Nanobody variants against a bacterial tyrosine phosphatase

The target is the low molecular weight protein-tyrosine-phosphatase of Streptomyces coelicolor. Its site is mostly helical, mixing small nonpolar residues with charged ones.

Target sequence: MTYRVCFVCTGNICRSPMAEAVFRARVEDAGLGHLVEADSAGTGGWHEGEGADPRTEAVLADHGYGLDHAARQFQQSWFSRLDLVVALDAGHLRALRRLAPTERDAAKVRLLRSYDPAVAGGDLDVPDPYYGGRDGFEECLEMVEAASTGLLAAVREQVEGRAA

Starting nanobody (VHH): QVQLQESGGGLVQPGGSLRLSCAASGFTISKYVMYWVRQAPEKGLEWVSTILNENNLKYYKDSVKGRFTVSRDNAKNTLYLQMNSLKPEDAAQYYCAALKVSLSSTTTYRGQGTQVTVSS

Backbone model:
């Protein structure tokens, strides 16, 4: 039985595939690949079937991350199979919680940057880099990297607590 | 009372080294994810380094990899950041932080910071 984490942004081509790739690498570093699975989705279906944005792919590759990705729209029925749904911004959070069929499912939705200690009392959004240049994608990656370590620790407590 | 107290900042020339310390009280650092973050003038807080609880996995912001080393001494309940080959862009107020990990809530503790100045 695996712990399932899904990262969600709007189009599933920029932010959420980046978060998926980084978090998967953290899971592998921790030796948790048999206990934790990660994927990603979008609140919209505009890019269904497409790969990640070339700029996302480039930044990930330059920093040593792998990604095998096809965009897909998040479905209400997925809440029953997921343990954690990680929203990239407050808009995604609200949309996913409205989509959730129960309060228990809505409670599965958390903001990515809530796991980032550098965002004490500040803006928990990962800005959409789509309309910016390469620097926006590098900044997105840094935000994702900073939050992913806290997220890994939270997920590890769940899966190792069960194994102990 | 949870407290974090940073020290070891100061003025250094480019290429120099500093070792920051963060003494923790009121909690056991080995049970927390520990971080170094920094803030340069007119900029937001920036993640620098993480050391994970229990298995000592360490992660670094790309621009400091190979120059900075995070470590901790659990017996002294103290976190360290060894900063080598310092550059002007490393000048900032440095904070240590602890994340209390829970899926239902997150709580972050942060110290007062220590200033690092790199003069050219």
């Amino acid at each position: 039985m695996t712990y399932r984490v899904c990262f969600v942004c709007t189009g599933n081509i920029c932010r959420s595939p980046m978060a998926e790739a980084v978090f998967r690498a953290r899971v592998e570093d921790a030796g948790l690949g048999h206990l934790v699975e990660a994927d990603s989705a979008g609140t919209g279906g505009w890019h269904e079937g497409e790969g990640a944005d070339p700029r996302t792919e480039a930044v990930l590759a330059d920093h040593g991350y792998g990604l095998d990705h096809a965009a897909r729209q998040f479905q209400q029925s997925w809440f029953s199979r997921l343990d954690l749904v990680v929203a990239l911004d407050a808009g995604h959070l609200r949309a996913l919680r409205r989509l959730a069929p129960t309060e228990r499912d809505a409670a599965k939705v958390r903001l990515l940057r809530s796991y980032d200690p550098a965002v004490a009392g500040g803006d928990l959004d990962v800005p959409d880099p789509y309309y910016g240049g390469r620097d926006g994608f590098e900044e997105c990656l840094e935000m994702v990297e900073a939050a992913s370590t806290g997220l890994l620790a939270a997920v590890r407590e769940q899966v190792e607590g069960r194994a102990a | 009372q949870v407290q974090l107290q940073e020290s070891g900042g100061g003025l250094v020339q480019p290429g120099g080294s500093l070792r920051l310390s963060c003494a923790a009280s009121g909690f056991t650092i080995s049970k927390y994810v520990m971080y170094w973050v920094r803030q340069a003038p007119e900029k937001g807080l920036e993640w620098v380094s993480t050391i994970l609880n229990e298995n000592n996995l360490k992660y670094y912001k790309d621009s400091v990899k190979g120059r900075f080393t995070v470590s901790r001494d659990n017996a002294k309940n103290t976190l360290y950041l060894q900063m080598n080959s310092l550059k002007p862009e490393d000048a900032a107020q440095y904070y240590c932080a602890a994340l209390k990990v829970s899926l239902s809530s997150t709580t972050t503790y942060r110290g007062q910071g220590t200033q690092v100045t790199v003069s050219s």

All structures and outcomes here are computed, with no binding measurements behind them. Numbering is sequential along each chain, and residues are the binder's unless marked as the target's. Each step modifies the working design, the best so far, and is compared with it.

1. Q: Is L to Q at position 52, in CDR2, expected to keep, gain or lose binding? A: Likely to lose it. Both side chains only graze target T149 and L152, but hydrogen bonds from binder Y35, N53 and Y59 disappear. A polar amide may suit this partly nonpolar spot less well.

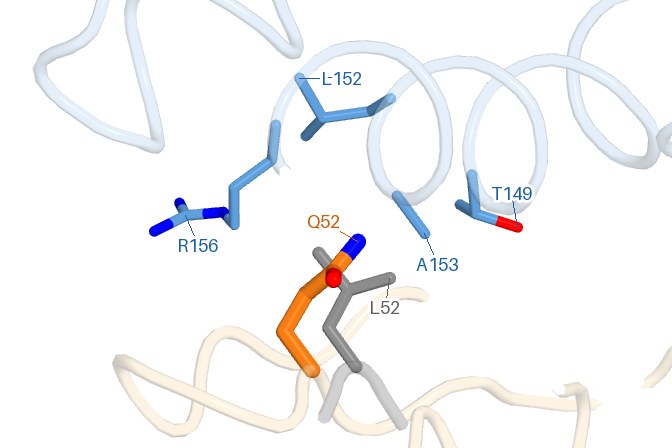
L (gray) to Q (orange) at position 52, with target T149, L152, A153 and R156 (blue). Each close-up shows one of several predicted models, with close polar atoms joined by dashes; a bond that most other predictions lack is treated as absent in the text.

2. Q: What is the predicted verdict on L to N at position 52: tighter, looser or the same? A: Looser. The shorter amide brushes only target L152, and binder T50 loses its hydrogen bond to target T149, again suggesting a preference for leucine.

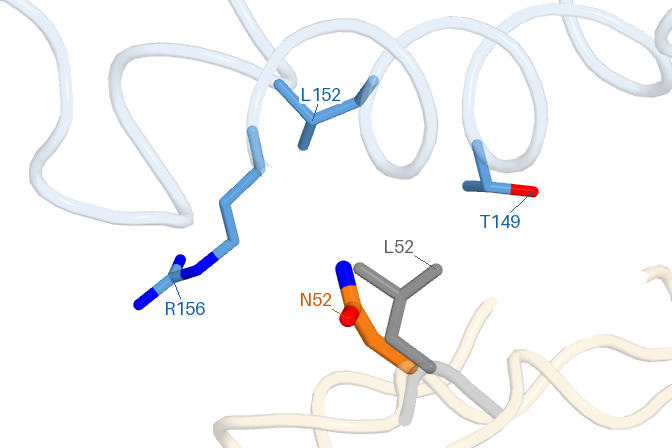
L to N at position 52, with target T149, L152 and R156.

3. Q: Do Y to N at position 35 (CDR1), with A to L at 97 and L to T at 99 (CDR3), weaken binding? A: Yes, it is predicted to weaken. L97 gains packing on target P117, which T99 merely skims. N35 still meets that proline but loses tyrosine's hydrogen bond to the target G150 backbone, one possible cause.

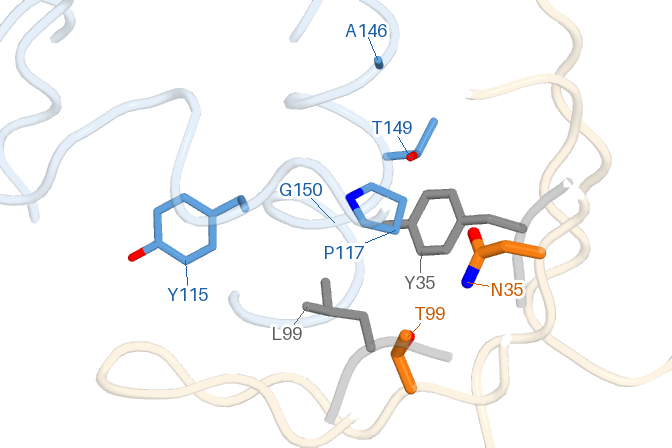
Y to N at position 35 and L to T at 99, with target P117 and G150.

4. Q: How should binding fare with L to Y at position 52, N to Y at 53 and L to K at 57, all in CDR2? A: A large loss is likely. Both tyrosines reach target R156, but K57 gives up leucine's packing on target D29 and A30. The added bulk may unsettle the loop.

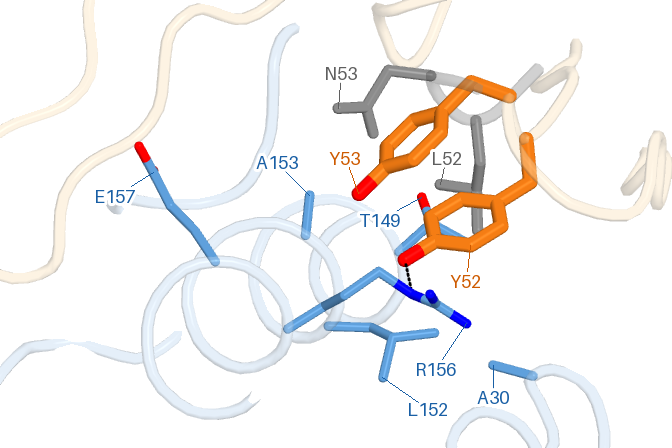
L to Y at position 52 and N to Y at 53, with target L152, A153 and R156.

5. Q: Tighter, looser or the same for Y to M at position 35? A: Looser, as modelled. Methionine still rests on target P117 but has no hydroxyl to bond with the target G150 backbone. Nonpolar contact alone seems a poor replacement for tyrosine.

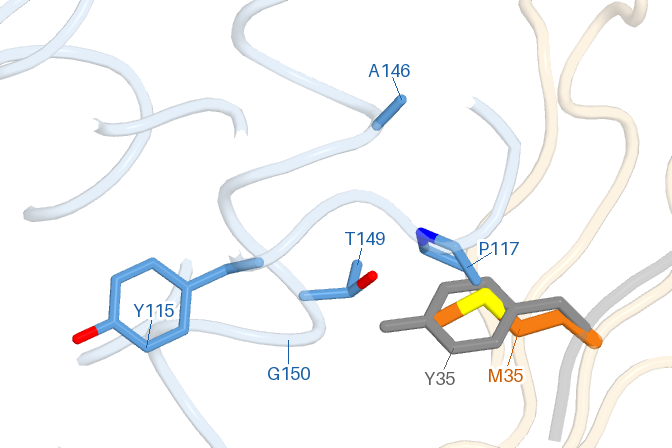
Y to M at position 35, with target P117 and G150.

6. Q: Does S to D at position 104, in CDR3, make a weaker binder? A: No, the prediction is about equivalent. Like serine, aspartate hardly reaches target R110, so the opposite charges form no salt bridge. Serine stays.

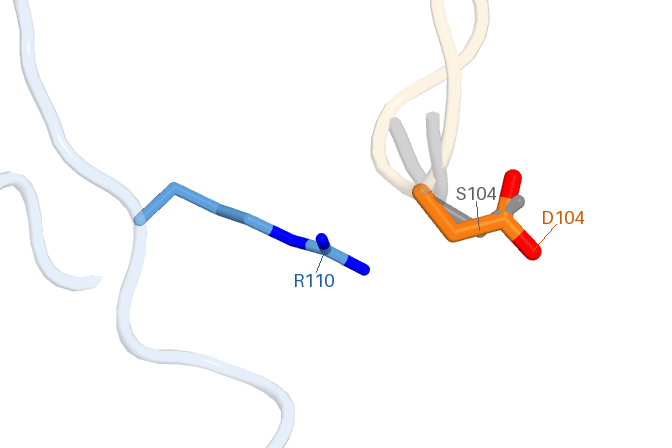
S to D at position 104, with target R110.

7. Q: Should S to D at position 30 (CDR1), E to D at 54 (CDR2) and T to V at 108 (CDR3) keep, gain or lose binding? A: Likely to keep it. Position 30 makes no lasting contact. D54 gains a salt bridge to target R156 but remains near the like charge of target E160. V108 meets target A120, while other CDR3 packing is lost. The effects may cancel, and none of these changes is kept.

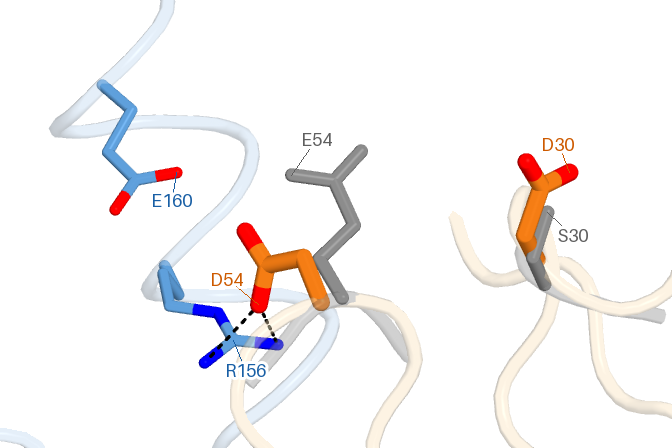
E to D at position 54 and S to D at 30, with target R156 and E160.

8. Q: What is the verdict on E to R at position 54, N to Q at 55 and S to T at 104? A: Predicted tighter. R54 turns the charge mismatch with target E160 into a salt bridge, despite lying near target R156. The longer Q55 hydrogen-bonds to target R156 and the target A30 backbone, residues asparagine only brushes. Position 104 still just grazes target R110, so the CDR2 pair is the likelier cause. All three enter the working design.

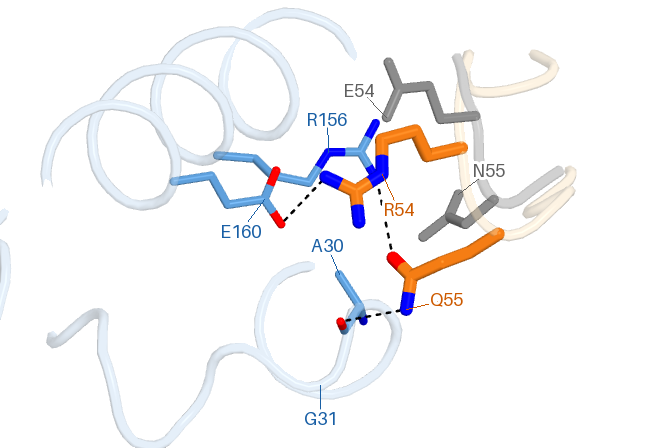
E to R at position 54 and N to Q at 55, with target A30, R156 and E160.

9. Q: Do V to P at position 101, T to Q at 106 and T to Y at 108, all in CDR3, weaken binding? A: No, it is predicted to be stronger. Position 101 shifts from target A154 to target A153 and E157. Where the threonines scarcely touch, Q106 lies against target Y115, and binder Y108 covers target P117 and A120. Longer side chains plausibly fill gaps here. All three carry forward.

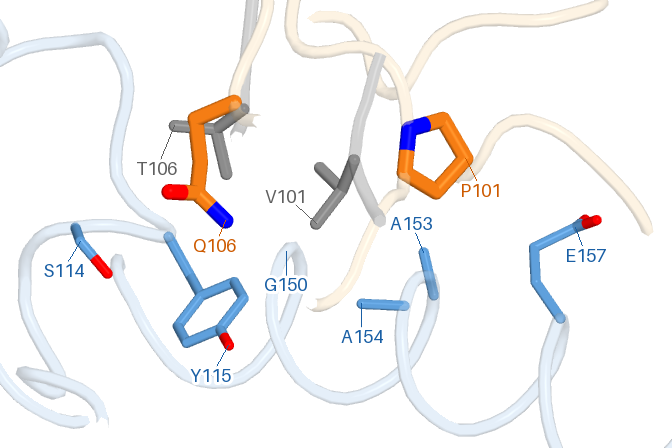
V to P at position 101 and T to Q at 106, with target Y115, A153 and E157.

10. Q: Is binding kept, gained or lost with V to F at position 33 (CDR1), L to Y at 103 and Q to L at 106 (CDR3)? A: A large loss is expected. F33 gains packing on target A153, and binder L106 stays on target Y115. However, binder Y103 loses leucine's contacts with target Y115, A154 and V155, engaging only target Q158. The ring may fit this patch poorly.

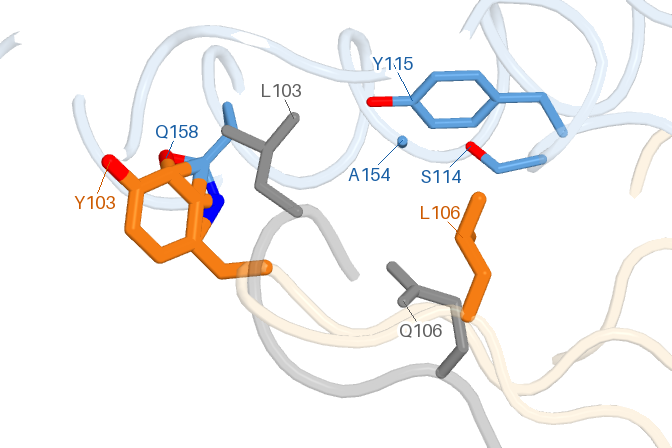
L to Y at position 103 and Q to L at 106, old binder overlaid on the new pose, with target Y115, A154 and Q158.

11. Q: Tighter, looser or the same for Y to W at position 35, Q to V at 55 and L to N at 103? A: Computed to be looser. W35 adds contact with target G150, but V55 cannot make glutamine's hydrogen bonds. N103 bonds to target Y3 while leaving target A154 and V155. Either loss could matter.

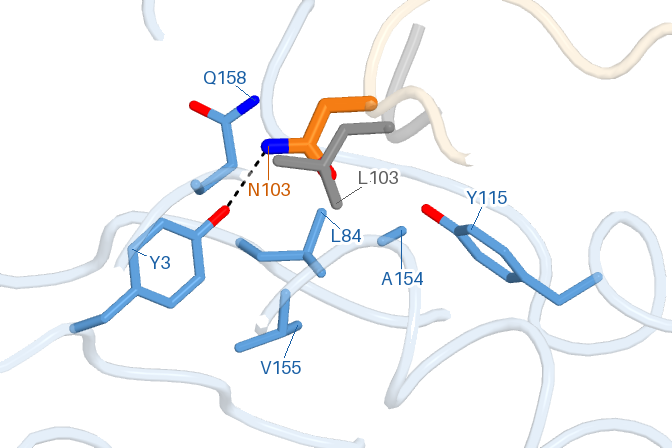
L to N at position 103, with target Y3, A154, V155 and Q158.

12. Q: Does T to Q at position 50, in CDR2, make a weaker binder? A: No, a stronger one is predicted. Glutamine keeps the hydrogen bond to target T149 and adds another to the target E145 backbone, probably through its longer reach. Binder Y35 and W47 also gain bonds to the backbone of that helix. The change joins the working design.

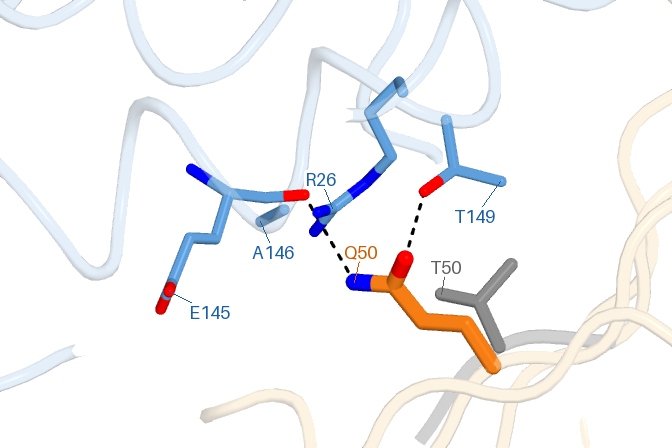
T to Q at position 50, with target E145 and T149.

13. Q: Should V to I at position 33, S to I at 102 (CDR3) and Q to W at 106 keep, gain or lose binding? A: Likely to lose a great deal. I33 gains packing on target G150 and A153, and position 102 remains marginal. W106 rests on target S114 without glutamine's hydrogen bonds to it, a plausible cost.

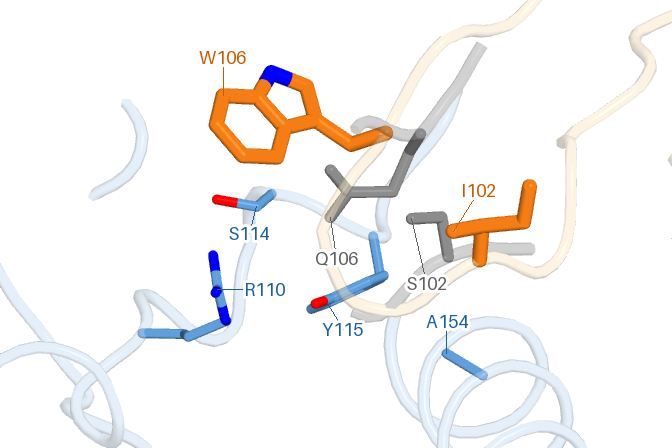
Q to W at position 106 and S to I at 102, with target S114, Y115 and A154.

14. Q: What is the verdict on Q to D at position 55? A: About the same predicted binding. A salt bridge replaces the hydrogen bond to target R156, while packing on target A30 disappears, apparently an even trade. Glutamine stays.

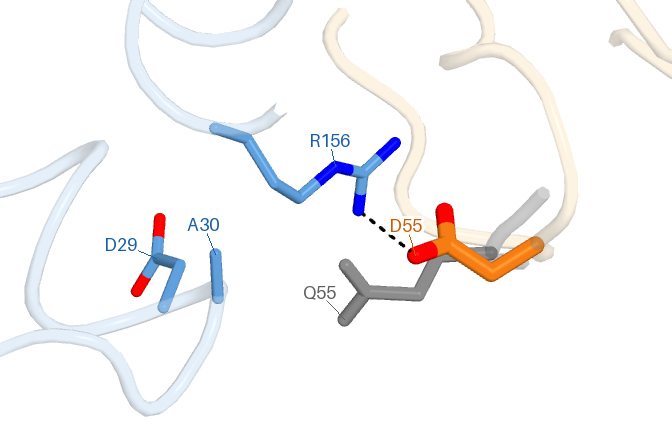
Q to D at position 55, with target A30 and R156.

15. Q: Do Q to T at position 50, Q to D at 55 and L to E at 57 weaken binding? A: Yes, it is predicted to be far weaker. D55 and E57 both pair with target R156, but the backbone bonds from step 12 vanish, as does leucine's packing on target D29. Since D55 alone makes little difference, the reversal at 50 probably contributes, perhaps along with E57.

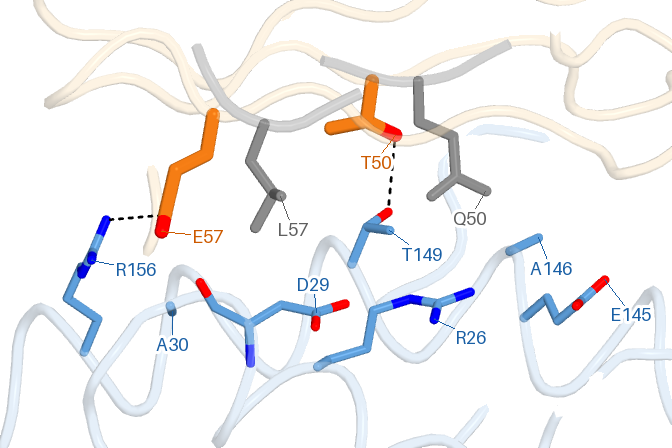
Q to T at position 50 and L to E at 57, with target D29, E145, T149 and R156.

16. Q: How should binding fare with R to D at position 54, Q to F at 55 and L to W at 103? A: Likely to fall sharply. D54 exchanges salt bridges with target E157 and E160 for one with target R156, to which F55 cannot hydrogen-bond. W103 reaches target Y3 but loses target A154 and the backbone bond to target Y115. The separate costs are unknown.

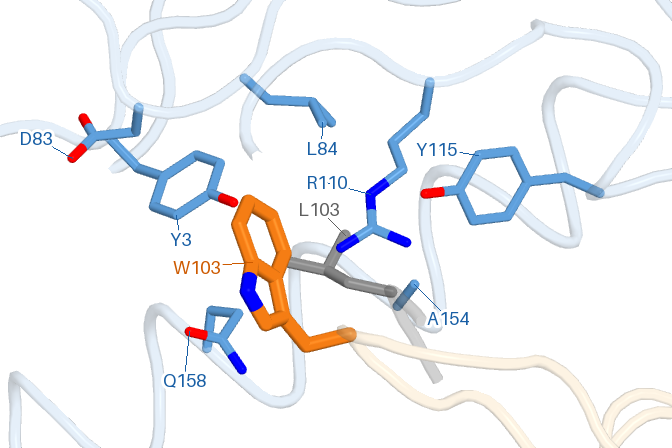
L to W at position 103, with target Y3, L84, Y115 and A154.

17. Q: Tighter, looser or the same for K to S at position 31 (CDR1), L to R at 99 and K to T at 100 (CDR3)? A: Much looser, as modelled. Positions 31 and 100 have no stable contact before or after. L99 sits on target P117 and G150, whereas R99 pairs with target D29 in a different pose. The original spot may not accommodate a charge.

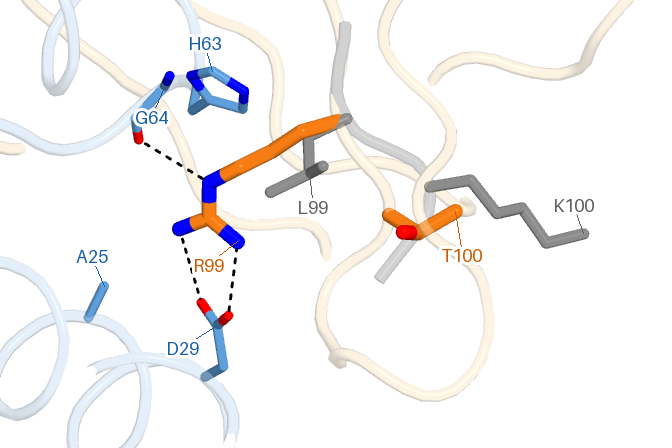
L to R at position 99 and K to T at 100, old binder overlaid on the new pose, with target D29 and G64.

18. Q: Do L to T at position 52, N to V at 53 and L to W at 103 make a weaker binder? A: Yes, a far weaker one is predicted. The changes replace both packing leucines and an asparagine bonded to target R156. The variant cannot be placed reliably, so no new contacts explain the result.

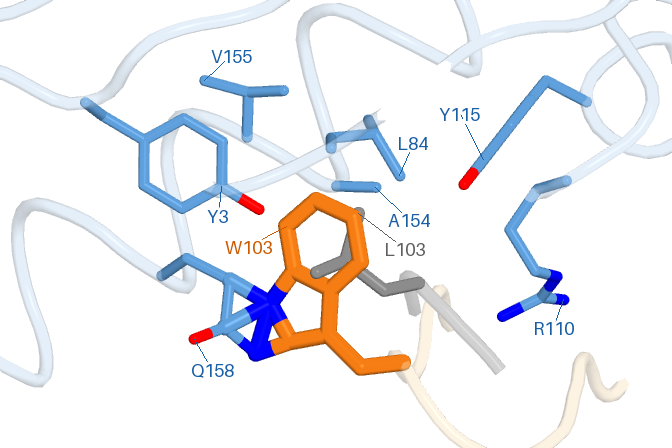
L to W at position 103, with target L84, A154 and Q158.

The best design overall combines steps 8, 9 and 12. It has a confidently modelled interface and is predicted to bind far better than the start.

Final sequence: QVQLQESGGGLVQPGGSLRLSCAASGFTISKYVMYWVRQAPEKGLEWVSQILNRQNLKYYKDSVKGRFTVSRDNAKNTLYLQMNSLKPEDAAQYYCAALKPSLTSQTYYRGQGTQVTVSS

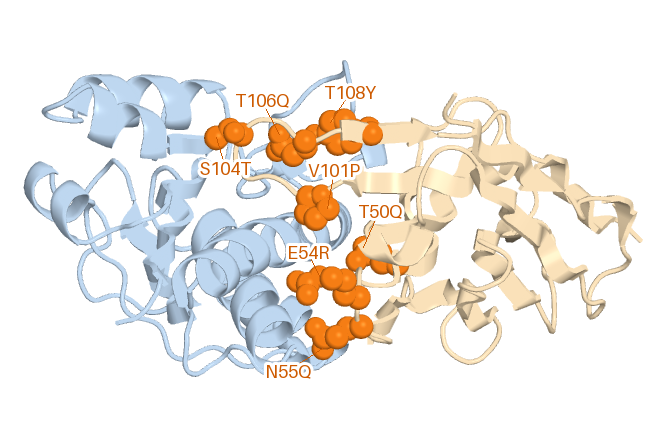
The final complex, with the target pale blue, the binder pale orange and side chains that differ from the start as orange spheres.

The predictions favor polar side chains long enough to reach their partners. Q50 bonds to target E145 and T149, and is the only gain tested alone. Grouped changes support R54 beside target E157 and E160, and Q106 beside target S114. Binder N53 and either Q or D at 55 engage target R156.

They also favor covering target P117 with binder Y35, L99 and Y108, and target A153 and A154 with binder P101. Leucine appears to suit position 52 against target L152, position 57 against target D29 and A30, and position 103 against target L84 and A154. Binder W47, Y59 and K61 add packing, hydrogen bonds and a salt bridge, though they are never varied.

The predictions disfavor amides at 52 and methionine at 35. Less certainly, because the changes come in groups, they disfavor charges at 57 or 99, aromatic rings or asparagine at 103, and leucine or tryptophan at 106.